# Minibinder design review: YhcF

The target is YhcF, a GntR-family DNA-binding transcriptional regulator from Modestobacter.

Target sequence: MNEDAGPIFRQIAVQLEDAIVDGSLAEESQAPSSNELAAFHRINPATAAKGLNQLVSDGVLYKRRGVGMFVATGAREQLLKRRRSEFADQYLTPLLAEADKVGITVAEIATMLQERGGRS

Starting binder: PLSPRVRRAIREFREGVRDFLEALRERLEKMAGDPEAARKHAKSQLGWLASPRRNFLRYIRRLQQ

Folding the sequences together gives this model.
């Protein structure tokens, strides 16, 4: 845990989500245990478990009694869909609010995006 | 020469990997009675490890400019 980007258990959950999204941790495979995560991140196992349990609550992982936690089928698509959905609220809504305050029109924003995002 | 911040980050990452592999080894020893389950768990955990390793390498590259 190298960055203070929020609660450690949340950073654990995000790291696992990244592994699912990039394919390093396959759907229906076993996720690292709380003890294995605690060893890797050098944190309290309870904190690692909290991160895993958040993913169970989100439907990204599921528990098999006495065995451990596994990546749910469809988890990768669910995570990508959520990130797309949150993209507008996290980035576009504040952008449009600020643009309105300073008198930048949507057409001007589109031009700015073309100049920056259309670079190739 | 690497900055103290980068040297600490590398040391901590290496220690984390070492401790993870030891925890994995201990888990696999407890699974000796079910070799198929042990192989599956090992493959999954080594697969998972690729993600934080990739993120760590990006982080180090960013710190070095």
């Amino acid at each position: 845990m190298n960055e203070d980007a929020g609660p450690i258990f949340r950073q654990i959950a995000v790291q696992l989500e990244d592994a699912i999204v990039d394919g390093s941790l396959a759907e229906e495979s076993q996720a690292p245990s709380s003890n294995e995560l605690a060893a890797f991140h050098r944190i309290n196992p309870a904190t690692a478990a909290k991160g895993l349990n958040q993913l169970v609550s989100d439907g990204v992982l599921y528990k098999r009694r006495g065995v451990g936690m596994f990546v749910a089928t469809g988890a990768r698509e669910q995570l990508l869909k959520r990130r797309r959905s949150e993209f507008a609220d996290q980035y576009l809504t504040p952008l449009l609010a600020e643009a309105d305050k300073v008198g930048i029109t949507v057409a001007e924003i589109a031009t700015m995006l073309q100049e920056r995002g259309g670079r190739s | 020469p690497l900055s103290p911040r980068v040297r600490r980050a590398i040391r901590e990452f290496r220690e984390g990997v070492r401790d993870f592999l030891e925890a994995l080894r201990e888990r696999l020893e407890k699974m000796a009675g079910d070799p198929e389950a042990a192989r599956k768990h090992a493959k999954s955990q080594l697969g998972w490890l690729a993600s934080p390793r990739r993120n760590f390498l990006r982080y180090i590259r960013r710190l070095q400019q």

All structures and binding changes described here are computational predictions, not experimental observations.

## Leu24 to Phe

Changing Leu24 to Phe in the binder's first helix lowers predicted affinity sharply. Both side chains only graze target Glu36, but binder Trp48, on the second helix, loses its hydrogen bond to target Gln15. The larger ring may disturb how the helices sit together. The starting design remains the current lead.

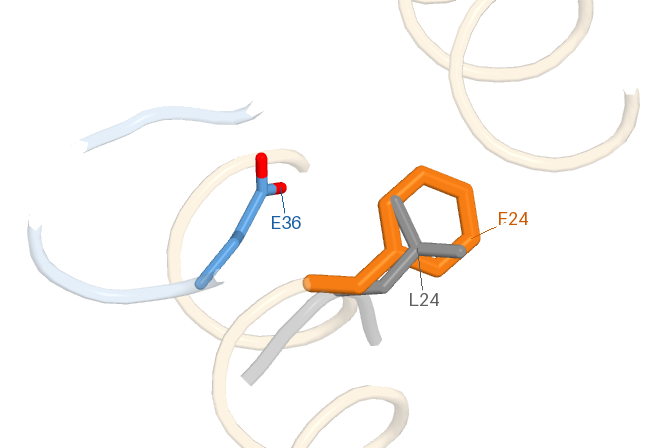
Leu24 to Phe near target Glu36, with the old side chain gray, the new one orange and target residues blue, as in all close-ups. These views use one predicted model apiece and draw its polar contacts as dashes; the discussion ignores those that don't recur across predictions.

## Gly16 to Glu

Predicted affinity falls steeply when Gly16 changes to Glu. This first-helix glycine lies close to target Ala39, Phe40 and Arg42, and the mutant cannot be placed reliably on the target. Although Glu could in principle pair with Arg42, there may be too little room for it.

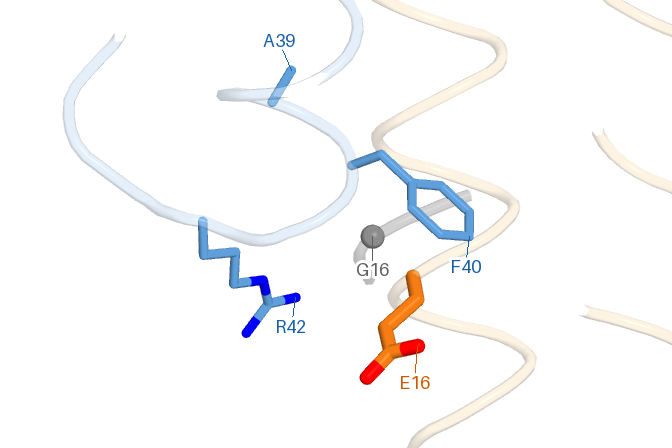
Gly16 to Glu, with target Ala39, Phe40 and Arg42.

## Ser51 to His

Ser51 to His, in the second helix, brings a large fall in predicted affinity. Ser rests against target Ala19; His keeps that contact, reaches target Asp18 and hydrogen-bonds to target Asp22. However, binder Trp48 loses both its hydrogen bond and its packing with target Gln15, suggesting that the local gains come at a neighbor's expense.

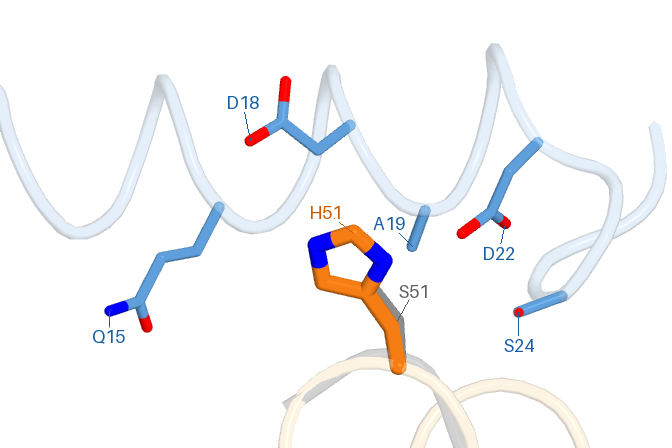
Ser51 to His, with target Gln15, Asp18, Ala19 and Asp22.

## Asp19 to Asn and Arg27 to Lys

With Asp19 changed to Asn and Arg27 to Lys, both in the first helix, predicted affinity rises. Asn19 stays against target Ala39 but gives up the salt bridge to target Arg42. Lys27 loses the arginine's hydrogen bond to the backbone of target Val67 and only skims the surface. These losses do not explain the gain, and neither change can be credited alone. The double mutant becomes the current lead.

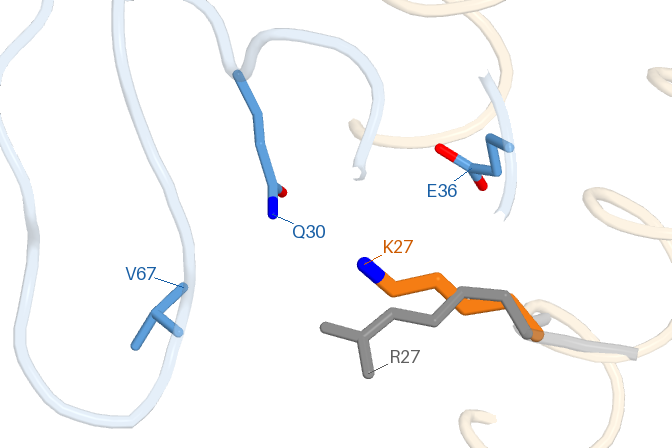
Arg27 to Lys, with target Gln30, Glu36 and Val67.

## Val17 to Leu and Leu24 to Glu

Pairing Val17 to Leu with Leu24 to Glu sends predicted affinity far below the current lead's. The original first-helix residues make only glancing contact, with target Phe40 and Glu36 respectively, and the mutant has no dependable binding geometry. A new negative charge near Glu36 could be unfavorable, but the two effects cannot be separated.

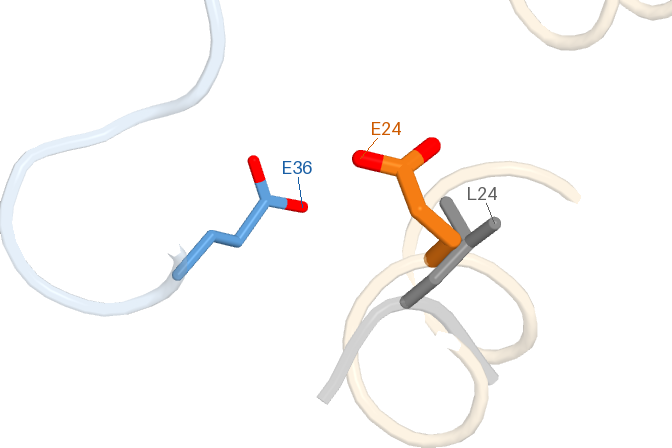
Leu24 to Glu beside target Glu36.

## Gln45 to Phe

The Gln45 to Phe mutant shows a steep fall in predicted affinity. From the second helix, Gln45 hydrogen-bonds to the backbone of target Gln30 and lies against target Pro32. A phenyl ring cannot supply that bond, which may be why the mutant's placement is uncertain.

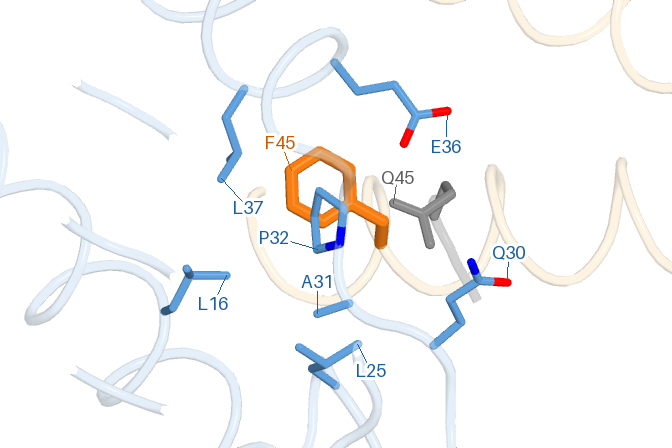
Gln45 to Phe laid onto the earlier design's pose, with target residues including Gln30, Ala31, Pro32 and Glu36.

## Gly16 to Tyr

Changing Gly16 to Tyr cuts predicted affinity heavily. Glycine's light contact with target Ala39 and Phe40 gives way to an unreliable model of the complex. Since Glu and Tyr fare alike despite their different chemistry, bulk is the likely problem.

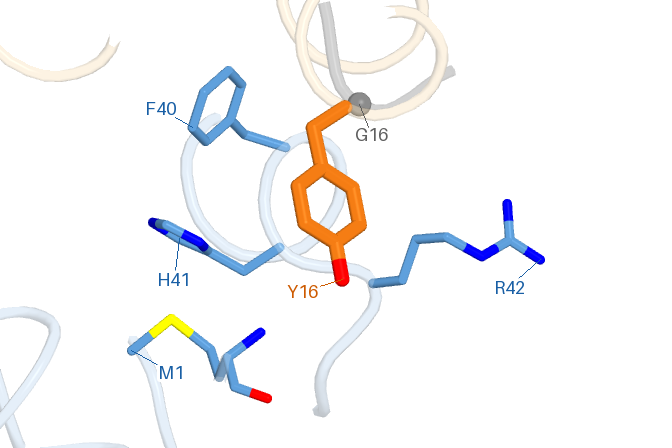
Gly16 to Tyr, with target Met1, Phe40, His41 and Arg42.

## Trp48 to Thr

Predicted affinity drops sharply with Trp48 to Thr. The tryptophan nestles among target Gln15, Leu16, Leu25, Pro32, Leu37 and Phe40 and hydrogen-bonds to Gln15. Threonine is probably too small to fill this largely hydrophobic pocket, and no convincing bound arrangement emerges.

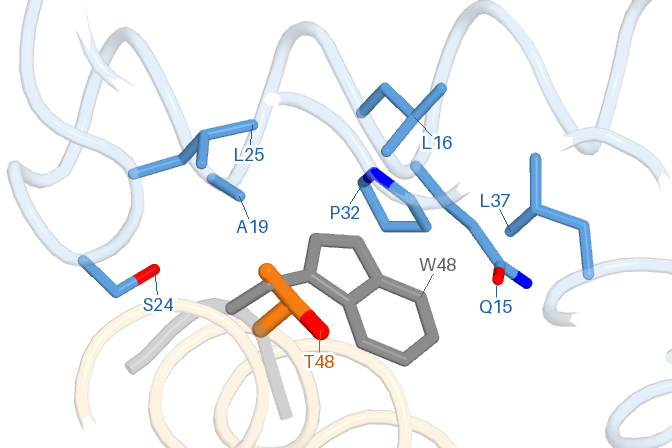
Trp48 to Thr, with target Gln15, Leu16, Leu25, Pro32 and Leu37.

## Trp48 to Phe

Trp48 to Phe raises predicted affinity. Phe retains contact with target Gln15, Leu16, Leu25 and Pro32, keeps the main-chain hydrogen bond with target Ser24, and adds target Ala19. It gives up the Gln15 hydrogen bond and the contacts with target Leu37 and Phe40, while binder Phe20 now reaches Pro32.

The pocket therefore seems to suit an aromatic ring without needing the indole's hydrogen bond, and the smaller ring may let the binder settle better. This mutant is now the current lead.

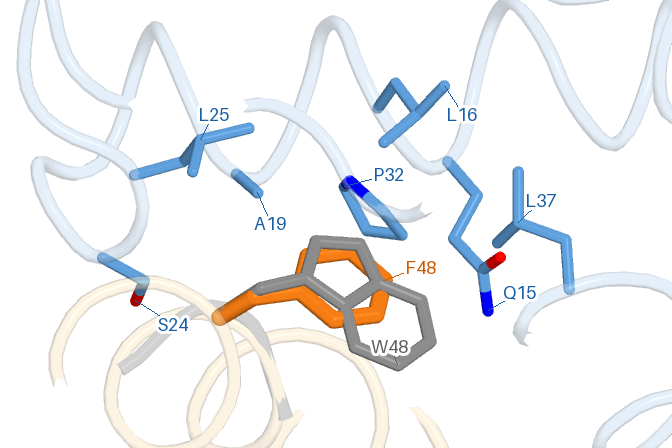
Trp48 to Phe, with target Gln15, Leu16, Ala19, Leu25 and Pro32.

## Gly47 to Thr

Gly47 to Thr leaves predicted affinity essentially unchanged. The second-helix glycine only brushes target Ser24, whereas Thr sits against it. Covering a small polar loop residue apparently adds little, and the current lead keeps Gly47.

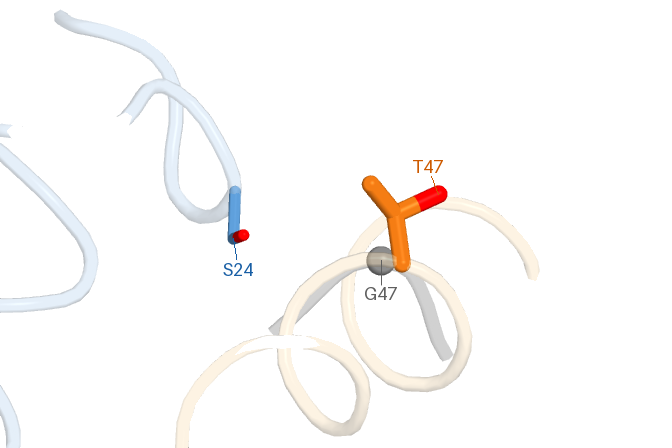
Gly47 to Thr beside target Ser24.

## Asn19 to Thr

When binder Asn19 changes to Thr, predicted affinity falls a long way. In this comparison both residues touch target Ala39 and hydrogen-bond to its backbone, so the contacts do not account for the result. Threonine's branch at the beta carbon may fit poorly at this point in the helix.

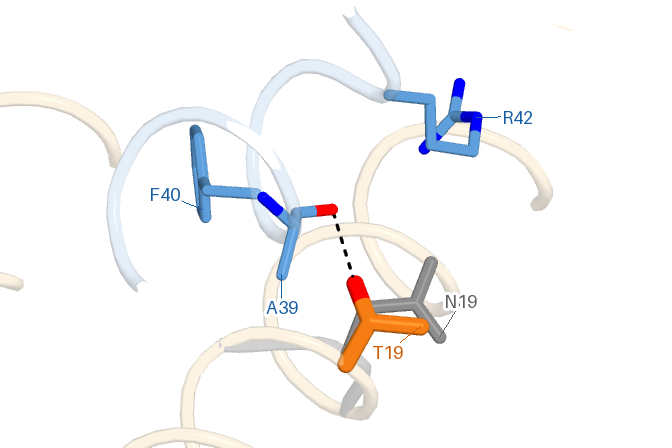
Asn19 to Thr, with target Ala39, Phe40 and Arg42.

## Arg54 to Glu

Changing Arg54 to Glu in the second helix lowers predicted affinity. Arg forms a salt bridge with target Asp22, while Glu makes no lasting contact with the target. Losing the charge pair is the likely cost, though it is milder than the earlier falls.

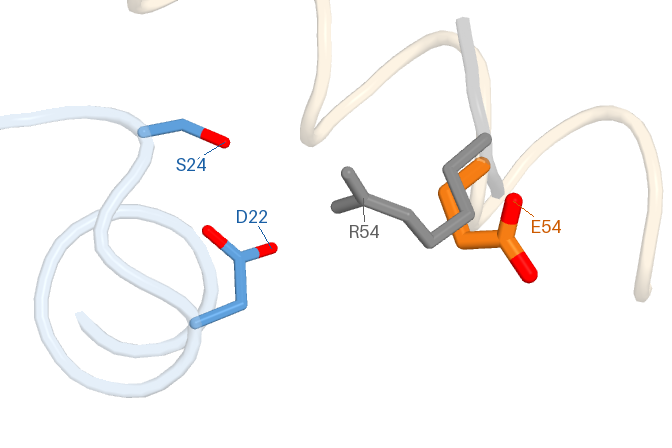
Arg54 to Glu, with target Asp22 and Ser24.

## Asn19 to Val

Predicted affinity falls markedly for Asn19 to Val. Valine's side chain cannot hydrogen-bond to the backbone of target Ala39, and the mutant's position on the target is poorly defined. Because Thr keeps that bond and still fares badly, their shared beta branching is a more consistent explanation.

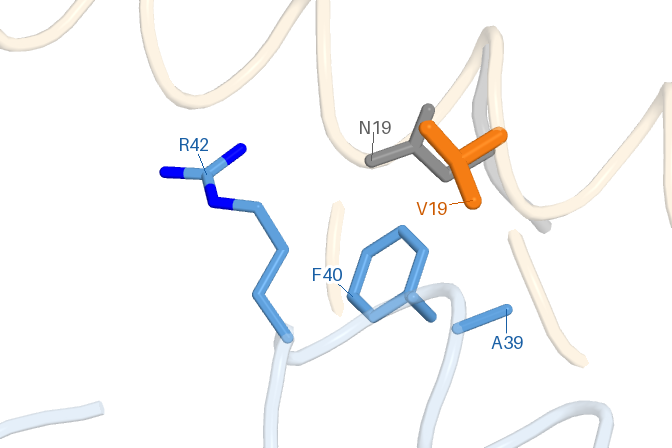
Asn19 to Val, with target Ala39, Phe40 and Arg42.

## Gln45 to Phe in the Phe48 background

Gln45 to Phe, now made with Phe48 in place, again produces a large fall in predicted affinity. The change removes the amide that bonds to the backbone of target Gln30, and no trustworthy complex results. A smaller ring at nearby position 48 evidently does not make Phe acceptable here.

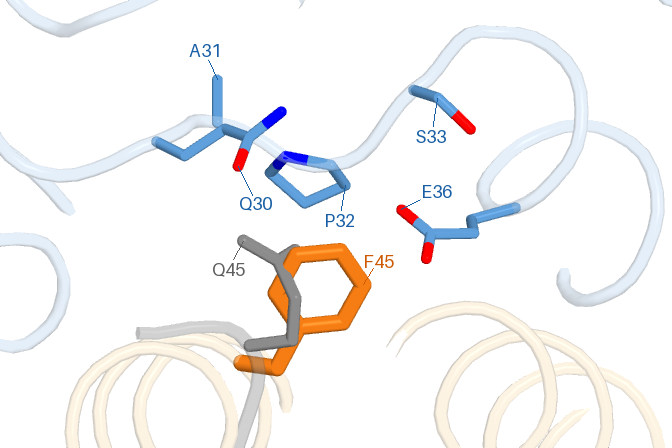
Gln45 to Phe, with target Gln30, Ala31, Pro32, Ser33 and Glu36.

## Ala23 to Asn

With Ala23 changed to Asn in the first helix, predicted affinity drops steeply. Either residue lies against target Glu36, but contacts shift elsewhere. Binder Glu12 gains a salt bridge with target Arg42, while binder Ser44 and Ser51 lose their hydrogen bonds to target Ser29 and Asp22, and binder Phe48 leaves target Leu25. The larger side chain may tilt the binder and loosen the second helix's hold.

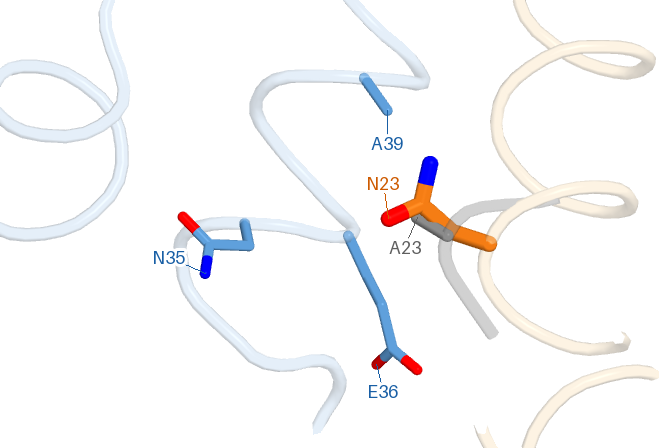
Ala23 to Asn, with target Asn35, Glu36 and Ala39.

## Phe48 to Ala

Phe48 to Ala causes a severe fall in predicted affinity. A methyl group replaces the ring that spans target Gln15, Leu16, Ala19, Leu25 and Pro32, and the binding mode becomes uncertain. Together with the Thr mutant, this suggests that the pocket needs a large hydrophobic occupant.

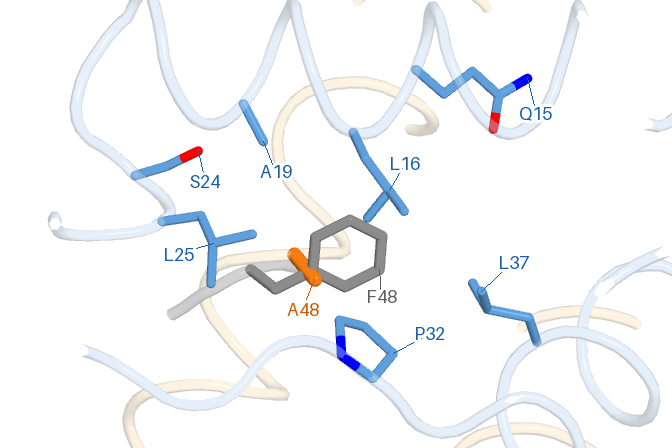
Phe48 to Ala, with target Gln15, Leu16, Ala19, Leu25 and Pro32.

## Gln45 to Tyr

Predicted affinity falls sharply on changing Gln45 to Tyr. As with Phe, the mutant cannot be positioned with confidence. Tyrosine can donate a hydrogen bond, but its rigid ring probably cannot reproduce glutamine's fit against target Pro32 and the backbone of target Gln30.

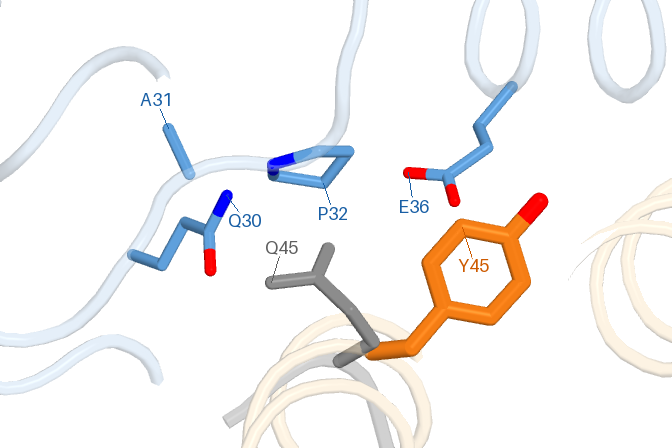
Gln45 to Tyr, with target Gln30, Ala31, Pro32 and Glu36.

## Pro52 to Val

Changing Pro52 to Val in the second helix makes predicted affinity rise. Val keeps the contact with target Phe40 and adds target Gln15, and binder Tyr59 now meets target Asn2. In exchange, binder Ser44 loses its hydrogen bond to target Ser29, and binder Phe48 loses its contact with target Ala19 and its main-chain bond with target Ser24.

Replacing proline restores a backbone NH, so the gain may reflect a more regular helix as well as broader packing. The mutant takes over as the current lead.

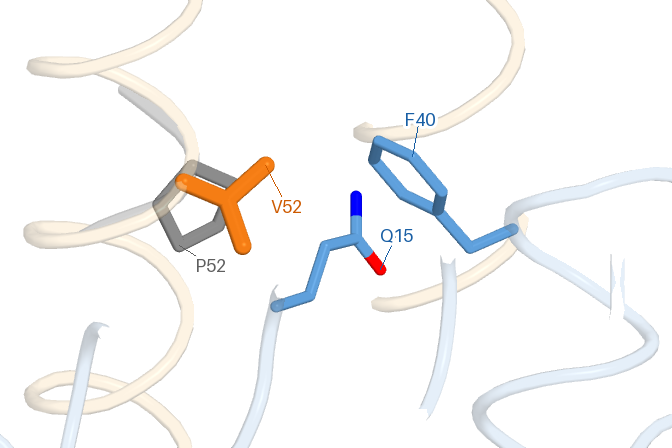
Pro52 to Val, with target Gln15 and Phe40.

## Phe20 to Glu and Leu49 to Met

Combining Phe20 to Glu with Leu49 to Met lowers predicted affinity greatly. Phe20, on the first helix, covers target Pro32, Glu36 and Phe40; Glu loses Pro32 and puts a negative charge beside Glu36. On the second helix, Met49 fails to maintain leucine's contact with Phe40, and binder Gln45 loses its bond to the backbone of target Gln30. Repulsion and lost hydrophobic packing are both plausible, but neither change is tested alone.

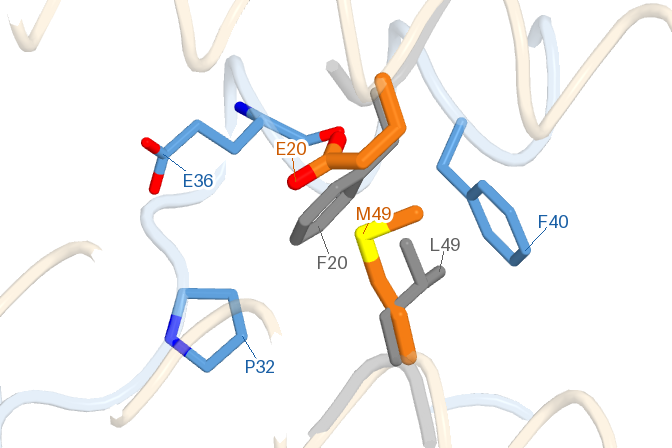
Phe20 to Glu and Leu49 to Met, with target Pro32, Glu36 and Phe40.

## Asp19 to Asn, Arg27 to Lys, Trp48 to Phe and Pro52 to Val together

The best design overall carries these four changes. Its predicted affinity is far above the starting binder's, and its interface is modelled with confidence.

Final binder: PLSPRVRRAIREFREGVRNFLEALREKLEKMAGDPEAARKHAKSQLGFLASVRRNFLRYIRRLQQ

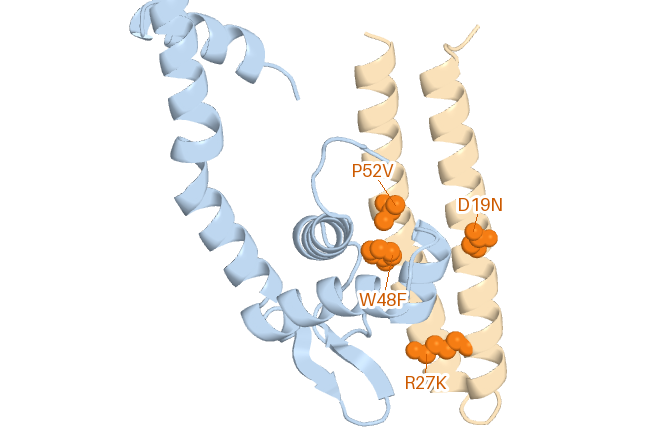
The whole final complex, with the target pale blue, the binder pale orange and side chains that differ from the start as orange spheres.

On this target, the predictions favor a hydrophobic center built around an aromatic residue at binder position 48, facing target Leu16, Pro32 and Leu37. Phe does better there than Trp, and Val does better than Pro at nearby position 52. Binder Phe13, Phe20 and Leu49 join Val52 around target Phe40, although their individual contributions are untested.

Around that center, the predictions favor Gln at position 45 for the backbone of target Gln30, Arg at 54 opposite target Asp22, and Asn at 19 beside target Ala39, whose advantage over Asp is seen only together with Lys27. Small residues are preferred at binder positions 16, 23 and 51. They argue against small side chains at 48, aromatic rings at 45, beta branching at 19, a negative charge at 54 and Phe at 24, and, less certainly, against acidic residues near target Glu36.